This site poses a mixed chemical problem: a greasy, partly aromatic helical surface, ringed by both acidic and basic side chains, beside a strand edge whose backbone can pair with a binder. A good partner has to cover the nonpolar part without burying unmatched charge, and meet each charged residue with something it tolerates. The target is a response regulator transcription factor from Thomasclavelia, possibly only one domain of it. Every structure and every outcome described here was computed, not measured, so real experiments could show different effects on binding.

Target sequence: MIVIIDDEYNYAKILKNELKKFYKNEEIAILLKFDEEYINNNDVDVIFLDIELGDKNGIDLASEYRRRENNEVEIIFISAHDNFEHHAHVAYPLYFIRKHYLKEDLATCLFLLEERRKRKEMPFMLSGKVIRLVDVIYIESIRNNVFYYFKDDSVIKRRAKISNVESELKNFDFVRCHQSFIVNMVYVKEYFPFKNIILKNNKEIPATQTYHEKILDSFRDYLSKKWSKM

Starting minibinder sequence: MSSREELEEELRRRIERFFRRQARRGRDSGGGDDDDPAISLNLDDVDELERRIRALRRKFSDIDDEDFLELARRLFKEYFDRYFRRR

Folding the sequences together gives this model.
Amino acid sequence: MIVIIDDEYNYAKILKNELKKFYKNEEIAILLKFDEEYINNNDVDVIFLDIELGDKNGIDLASEYRRRENNEVEIIFISAHDNFEHHAHVAYPLYFIRKHYLKEDLATCLFLLEERRKRKEMPFMLSGKVIRLVDVIYIESIRNNVFYYFKDDSVIKRRAKISNVESELKNFDFVRCHQSFIVNMVYVKEYFPFKNIILKNNKEIPATQTYHEKILDSFRDYLSKKWSKM
Amino acid sequence: MSSREELEEELRRRIERFFRRQARRGRDSGGGDDDDPAISLNLDDVDELERRIRALRRKFSDIDDEDFLELARRLFKEYFDRYFRRR
Repeated sequence: MIVIIDDEYNYAKILKNELKKFYKNEEIAILLKFDEEYINNNDVDVIFLDIELGDKNGIDLASEYRRRENNEVEIIFISAHDNFEHHAHVAYPLYFIRKHYLKEDLATCLFLLEERRKRKEMPFMLSGKVIRLVDVIYIESIRNNVFYYFKDDSVIKRRAKISNVESELKNFDFVRCHQSFIVNMVYVKEYFPFKNIILKNNKEIPATQTYHEKILDSFRDYLSKKWSKM
Repeated sequence: MSSREELEEELRRRIERFFRRQARRGRDSGGGDDDDPAISLNLDDVDELERRIRALRRKFSDIDDEDFLELARRLFKEYFDRYFRRR
């Protein structure tokens, strides 16, 4: 189920009509405010959320919701402003849509959403547990173990060499950036060569010169996927 | 000037502006030690560049979609290698 949260009903209706062109059989609801009870009591997997919700900030509402509920819902911010809001990354949004450029931004958004939905349907076995790779933010090697850090703050420990983990993930958007770290490109905000990678939650992961070429190759591959649509 | 030549010029302009912005971000964040590159790569700025390039698609609708994408990817790779592989 898709939910649109915008106190401007006329715009929400325009967005709903655009989404129905792609999701003819999907339930799409409009909410005039951030109603957590509605979201939790329905099978909501996607939220389009206006940043300006009356006197409230949609980014703050989404960030608090994500922290309390440990949810897997995809959040797309919509804004009347054309500039990207850097602090929005703490809510782990899928994408940011500018109201003035709805058709253009929605095209990229729907591509990313479909890629994310595909990954949610591909289970991965880790230490006897079924997990989704999309939920892994980064992986850390300590001695003979690797630790998978999830966006819900959970951690799964596995006895493995980080080089073998790197090889297992070669067909996914993960990159080794340090002798002890692998990051998921989905959660990367910024790369500072020979220093670190900044994640969307503002965590800093060390990135060393030895892995610079791998990081650059991973960025080119990731960008190539983003530009596959016209 | 042909439509393809005009498109290439427009693409180069936007891609170069993007990389100049990445260099400013790297310098502003304390980069530029002798051994450290004075540049960063910000994925939000990548998303913005992609949106600007998609907007060019409307202006150059006479160019095939595959040719447009290939030119954009080739030019981005050219500038990417220039800015990140130089040192």

On the target, L216, F219, L223, W227 and M230 supply much of the nonpolar surface. E213, D217, R220 and K226 place charge among them, while K189, E190, Y191 and F192 form the nearby strand. The starting binder approached with three helices and a loop. Its L41 and L43 made backbone hydrogen bonds with the target's Y191 and K189, its helix 2 ran past W227, and its helix 3 lay over L216, R220, L223 and W227.

The first variant carried R58D and F80L. In the template, R58 on helix 2 formed a salt bridge with the target's E104, and F80 on helix 3 packed against L216 and R220. The pair was predicted to leave binding about unchanged, so the template stayed as it was. D58 had no steady partner, and L80 kept R220 but not L216. Small gains elsewhere, including contact between the binder's R73 and the target's S224, may have offset the smaller side chain and the lost charge pair.

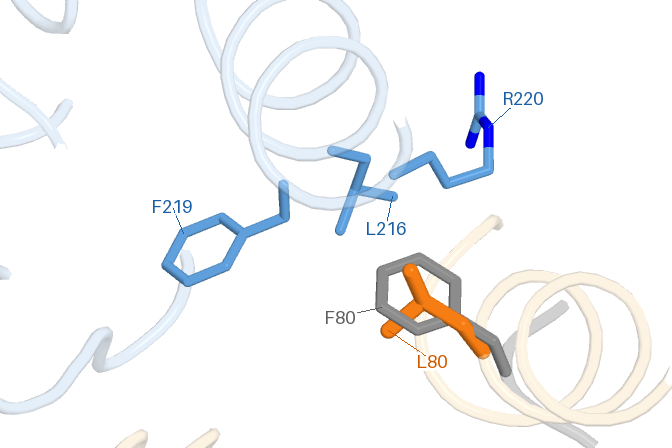
F80L on the binder, old side chain gray and new one orange, with target residues L216, F219 and R220 in blue. These views use one predicted model apiece and draw its polar contacts as dashes; some don't hold up in repeat predictions, and the text doesn't count them.

The next variant combined F84M and R85Y, at the end of helix 3 and just beyond it. F84 had packed on the target's P193 and L216. R85 had formed salt bridges with E213 and D217 and packed on L216, but it also sat close to R220, a like charge. Together the two mutations were predicted to improve binding, and both were carried into the template. M84 kept L216 and gave up P193, while the side chain of Y85 packed on L216 and hydrogen-bonded to both the side chain and the backbone of D217. A plausible reason is that tyrosine kept a polar link to D217 without setting a positive charge beside R220, though the share owed to F84M cannot be separated.

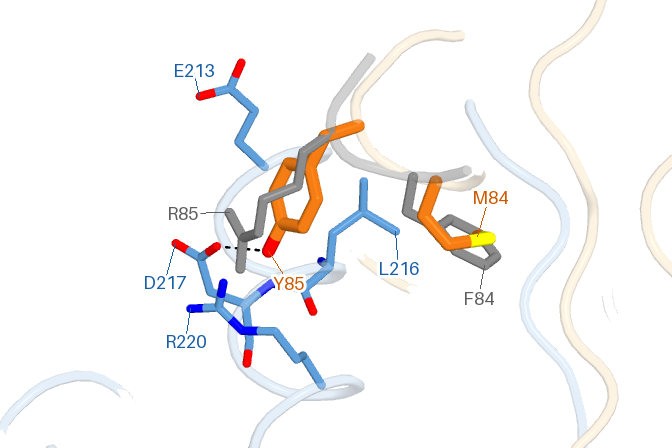
R85Y and F84M on the binder, with target residues E213, L216, D217 and R220.

L41Q and E70L followed. L41, in the loop before helix 2, packed on the target's F219 and shared backbone hydrogen bonds with Y191; E70 on helix 3 touched nothing steadily. This variant was predicted to impair binding, and neither mutation was kept. Q41 held the same listed contacts and L70 gained none, while the salt bridge between the binder's R25 and the target's E190 disappeared. Setting a polar amide against the aromatic face of F219 is a likely cost, but E70L may have contributed.

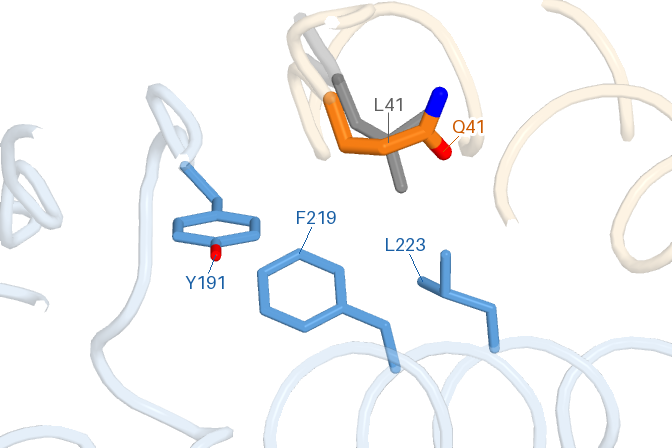
L41Q on the binder, with target residues Y191, F219 and L223.

Another variant held D47N and R73K. D47 on helix 2 formed a salt bridge with the target's K226, and R73 on helix 3 packed on W227. Predicted binding was essentially unaltered, and the template did not change. N47 replaced the salt bridge with a hydrogen bond to K226, and K73 still packed on W227. Both replacements stayed polar, and K73 kept its positive charge, which may be why so little was disturbed.

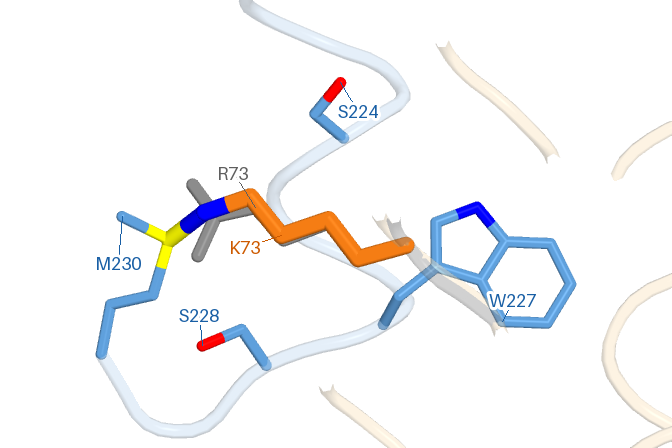
R73K on the binder, with target residues S224, W227, S228 and M230.

R54L and F80W were then combined. By this stage the side chain of R54, on helix 2, was hydrogen-bonded to the backbone of the target's K226, and F80 packed on L216, F219 and R220. The variant was predicted to impair binding severely, and the template was retained. L54 packed on M230 instead, and W80 touched the same three residues as F80, yet the whole pose shifted. The binder's L43 lost L223, V46 lost K226 and E50 lost W227. Tryptophan's extra bulk may have been hard to accommodate, but the lost polar contact of R54 could equally have played a part.

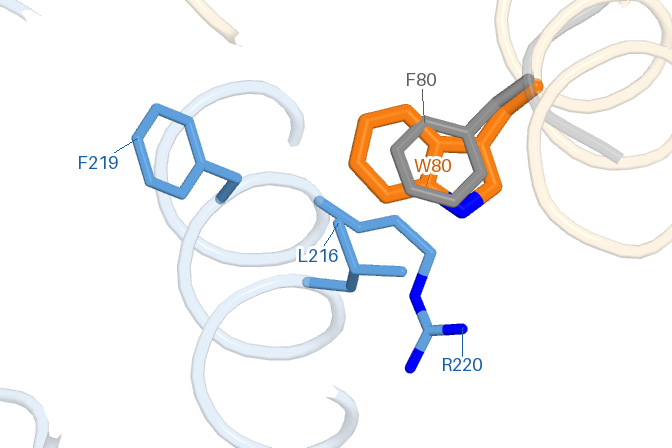
F80W on the binder, with target residues L216, F219 and R220.

With E50M and E66R, both mutations replaced an acid. E50 on helix 2 lay against the target's K226 and W227, whereas E66 on helix 3 had no steady contact. The variant was predicted to improve binding, and M50 and R66 joined the template. M50 kept K226 and W227 and added M230; the pose moved, with the binder's L69 now packing on M230 and R73 hydrogen-bonding to S224. An uncharged, nonpolar side chain is probably better matched to W227 and M230 than an acid. R66 still touched nothing, so its contribution is unknown.

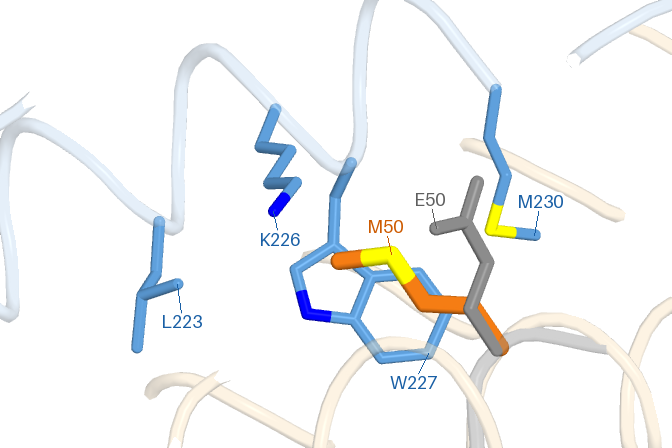
E50M on the binder, with target residues L223, K226, W227 and M230.

S40D and D47G changed the loop and the start of the neighboring helix. S40 packed on the target's F192, and D47 held its salt bridge with K226. The prediction showed no meaningful difference in binding, and both original residues remained. D40 still packed on F192 but sat close to E190, which has the same charge, and G47 had no steady contact. Both changes might be expected to cost something, and the contacts do not explain why the predicted effect was so small.

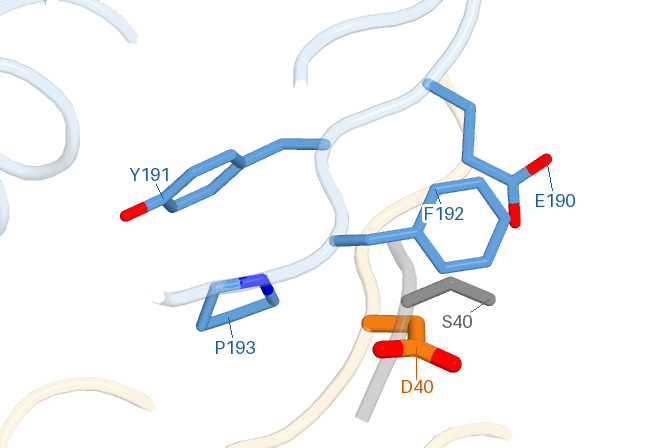
S40D on the binder, with target residues E190, Y191, F192 and P193.

The variant with R57N and Y85W returned to the edge of helix 3. R57 on helix 2 touched nothing, while Y85 packed on the target's L216 and its side chain hydrogen-bonded to D217 and to the backbone of L216 and D217. Together the mutations were predicted to impair binding, so Y85 and R57 stayed. W85 packed on E213 and L216 but made none of those hydrogen bonds. The pose also shifted, bringing the binder's D36 and P37 against F194 and P37 against P193. Losing the polar links to D217 is the likeliest cost, since a larger aromatic surface did not make up for it, although R57N was not tested alone.

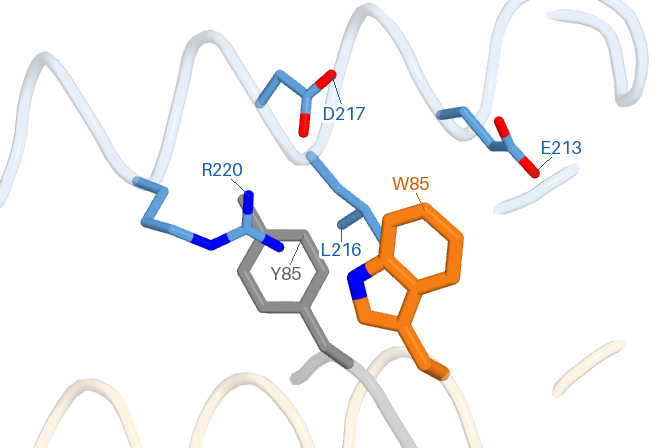
Y85W on the binder, with target residues E213, L216, D217 and R220.

Three mutations came together in D33G, D35P and I53V. D33 and D35 sat in the loop between helices 1 and 2 without steady contacts, and I53 on helix 2 packed on the target's W227. Binding was predicted to improve, and all three became part of the template. G33 and P35 still touched nothing, V53 kept W227, and the binder's L49 now packed on W227 as well. These contacts account for little of the gain, and nothing shows which of the three mutations mattered.

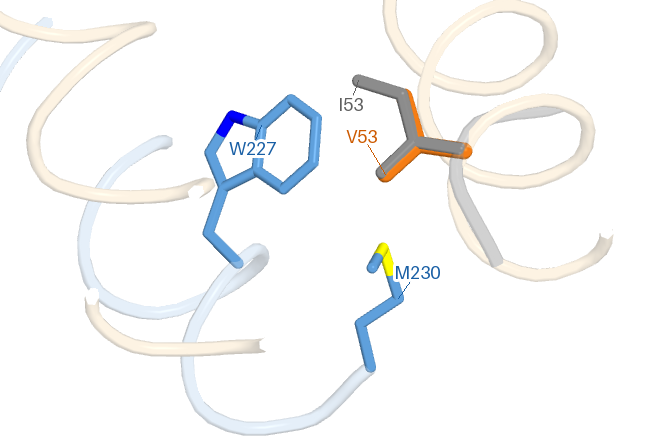
I53V on the binder, with target residues W227 and M230.

R25H was paired with F80V. R25 on helix 1 formed a salt bridge with the target's E190, and F80 packed on L216, F219 and R220. A large loss of binding was predicted, and neither mutation was adopted. H25 only grazed E190 and F192, and V80 reached L216 alone. Contacts between the binder's A38 and F194, L49 and W227, and R73 and S224 were also lost, despite new ones from S40 to E190 and from M84 to P193. Valine is probably too small to cover what phenylalanine covered, with the weakened charge pairing at position 25 as a possible second cause.

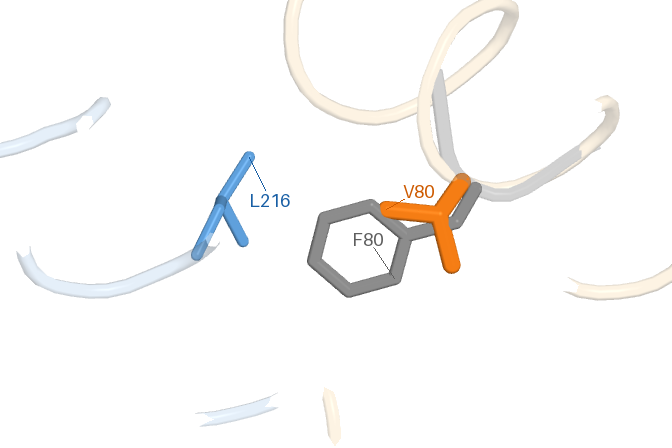
F80V on the binder, with target residue L216.

A38P and K77L altered the loop and helix 3. A38 packed on the target's P193 and F194, while K77 lay against R220, positive charge beside positive charge. This pair was predicted to improve binding, and both mutations entered the template. P38 kept the same two neighbors. L77 packed on R220 and S224, and the binder's D81 now packed on R220 too. Relief of the like charges at K77 is a reasonable explanation, but A38P may have helped, as no variant separated them.

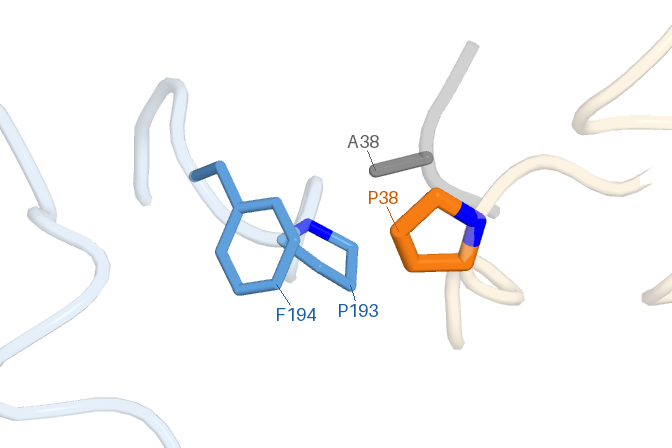
A38P on the binder, with target residues P193 and F194.

In S29A, L43M and E70R, the main contact residue was L43. It packed on the target's V188, K189, F219 and L223 and shared backbone hydrogen bonds with K189. S29 on helix 1 only brushed F192, and E70 was free of contacts. The set was predicted to make no real difference to binding, and the template stood. M43 kept the backbone pairing, exchanged V188 for Y222 and held its other neighbors; A29 packed on F192, and the binder's R73 gained a hydrogen bond to S228. Methionine is similar to leucine in size and greasiness, which may be why the swap was tolerated.

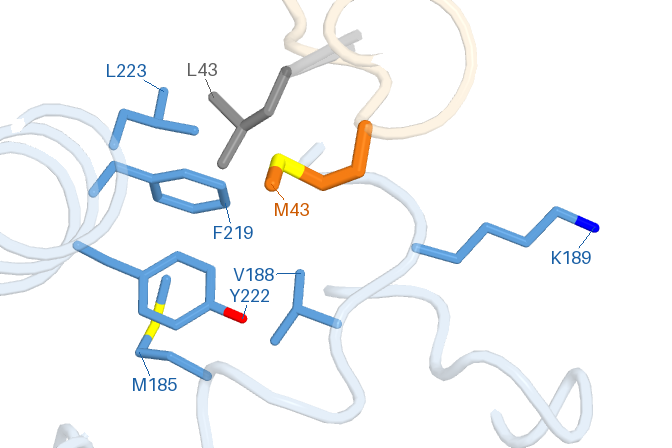
L43M on the binder, with target residues M185, V188, K189, F219, Y222 and L223.

L41F and R73Y enlarged one nonpolar side chain and made another residue aromatic. L41 packed on the target's F219 and paired with the backbone of Y191; R73 hydrogen-bonded to S224 and packed on S224 and W227. The variant was predicted to impair binding, and both mutations were dropped. F41 kept its contacts and added L223, Y73 kept those of R73, and the binder's F80 also reached L223. The contacts therefore do not explain the loss; extra bulk at position 41 is one possibility, and the lost positive charge at position 73 is another.

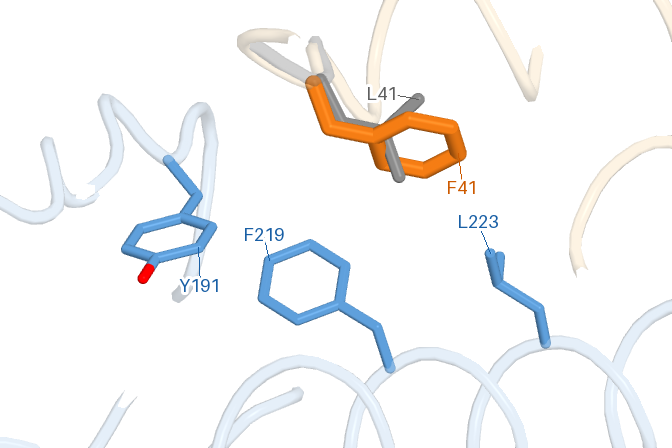
L41F on the binder, with target residues Y191, F219 and L223.

M50D and R73E put two acids on the helical face. M50 packed on the target's K226, W227 and M230, and R73 contacted S224 and W227 as before. Binding was predicted to be impaired, leaving the template intact. D50 kept only W227. E73 retained the hydrogen bond to S224 and added packing on S228, but the pose shifted and the binder's R54 lost M230. A short, charged side chain at position 50 is poorly suited to that nonpolar patch, though R73E may share the blame.

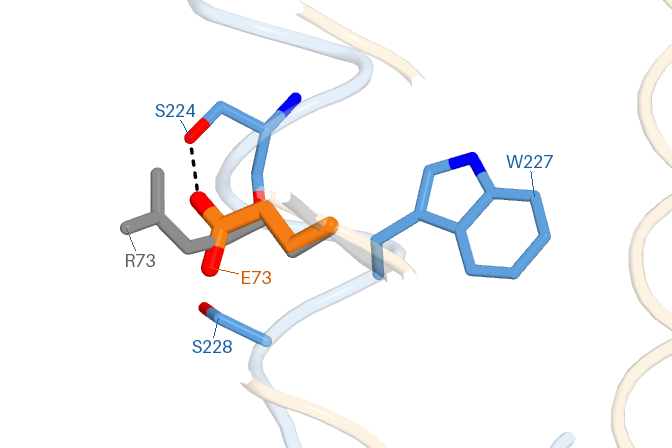
R73E on the binder, with target residues S224, W227 and S228.

N42F came with D65N. N42 in the loop hydrogen-bonded to and packed on the target's E190, and D65 on helix 3 had no steady contact. Predicted binding held level, and the original residues were kept. F42 lost the hydrogen bond but packed on both E190 and F192; N65 touched nothing, and the salt bridge between the binder's R25 and E190 was lost. New aromatic contact with F192 may have balanced the lost polar contacts.

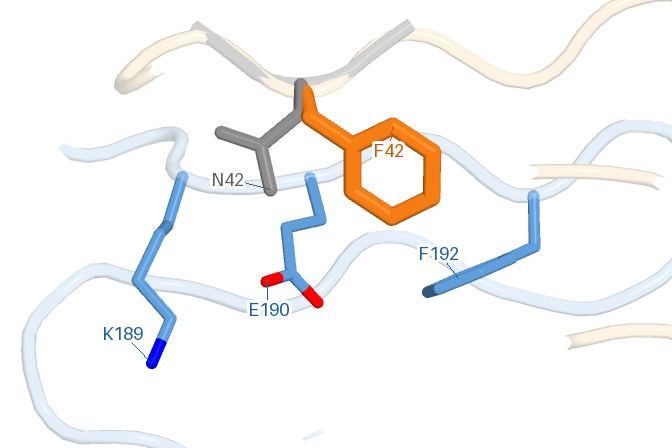
N42F on the binder, with target residues K189, E190 and F192.

R4M, G30N and D65E all lay outside the steady contacts, at helix 1, the loop after it and helix 3. The trio was predicted to have no appreciable effect on binding, and none was carried forward. The new residues also found no partners, though packing between the binder's R54 and the target's M230 was lost. Residues that do not touch the target would be expected to have little direct influence.

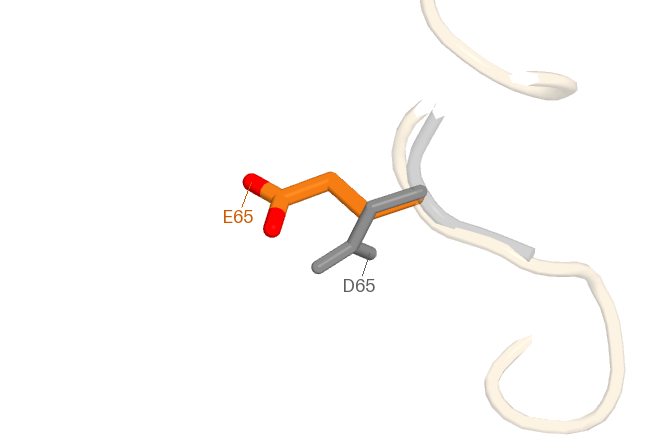
D65E on the binder, with no target residue close enough to be drawn.

R4M and D65E also appeared together without G30N, again at positions with no steady target contact. Predicted binding was once more unaffected, and the template was unchanged. M4 and E65 made no steady contacts, consistent with a minor role for both. Since the variants with and without G30N fared alike, that mutation seems to add little either way.

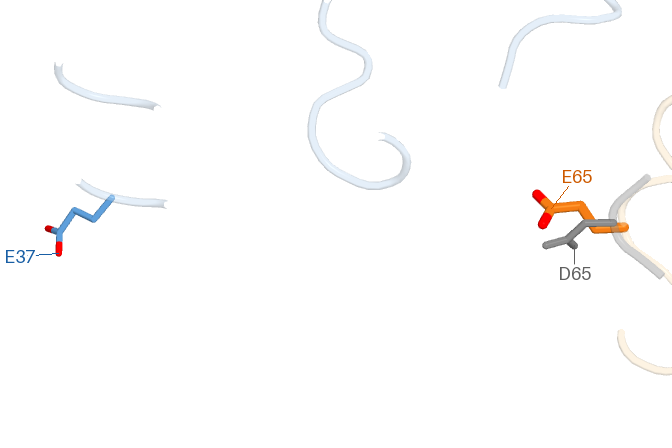
D65E on the binder, with target residue E37.

The best design overall was the one completed by A38P and K77L, which also carried F84M, R85Y, E50M, E66R, D33G, D35P and I53V. Its binding was predicted to be far better than that of the starting design.

Final minibinder sequence: MSSREELEEELRRRIERFFRRQARRGRDSGGGGDPDPPISLNLDDVDELMRRVRALRRKFSDIDDRDFLELARRLFLEYFDRYMYRR

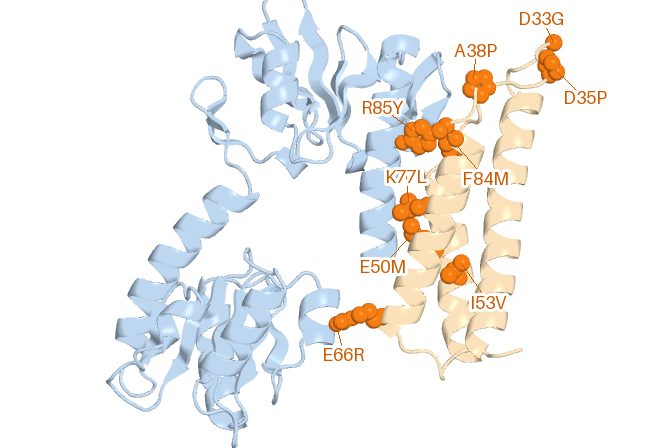
The whole final complex, target pale blue and binder pale orange, with the side chains that differ from the start shown as orange spheres.

The predictions favor a binder that covers the target's nonpolar ridge with well-sized side chains and keeps its polar groups for the rim. At position 80, phenylalanine looks like the best choice beside F219 and R220: tryptophan and valine each appeared in a much weaker predicted variant, while leucine was tolerated in the starting design. Every one of those changes had a partner, so the preference is likely rather than proven. Position 50 favors nonpolar methionine over W227 and M230, since glutamate was replaced in a gain and aspartate appeared in a loss, again with other mutations present. Nearby, L49, V53, L69 and F76 complete the cover over L223, W227 and M230.

Along the strand, position 41 favors leucine. Polar glutamine and bulkier phenylalanine both came with predicted losses, even though the backbone pairing with Y191 survived. Position 43 accepts leucine or methionine while pairing with K189. At position 85, tyrosine suits D217 and L216 by combining hydrogen bonds with packing; tryptophan lost those bonds.

Charge needs the most care near R220. The favored designs replaced positive side chains at positions 77 and 85, while D81 offers R220 an opposite charge. Not every charge pair seems essential: replacing D47, which faces K226, made little predicted difference. R25 is worth keeping opposite E190, but its salt bridge also vanished in variants that held level, so the large loss seen with R25H and F80V should not be pinned on it alone. The main things to avoid are acids against the W227 and M230 patch, added positive charge beside R220, and a poorly sized residue at position 80.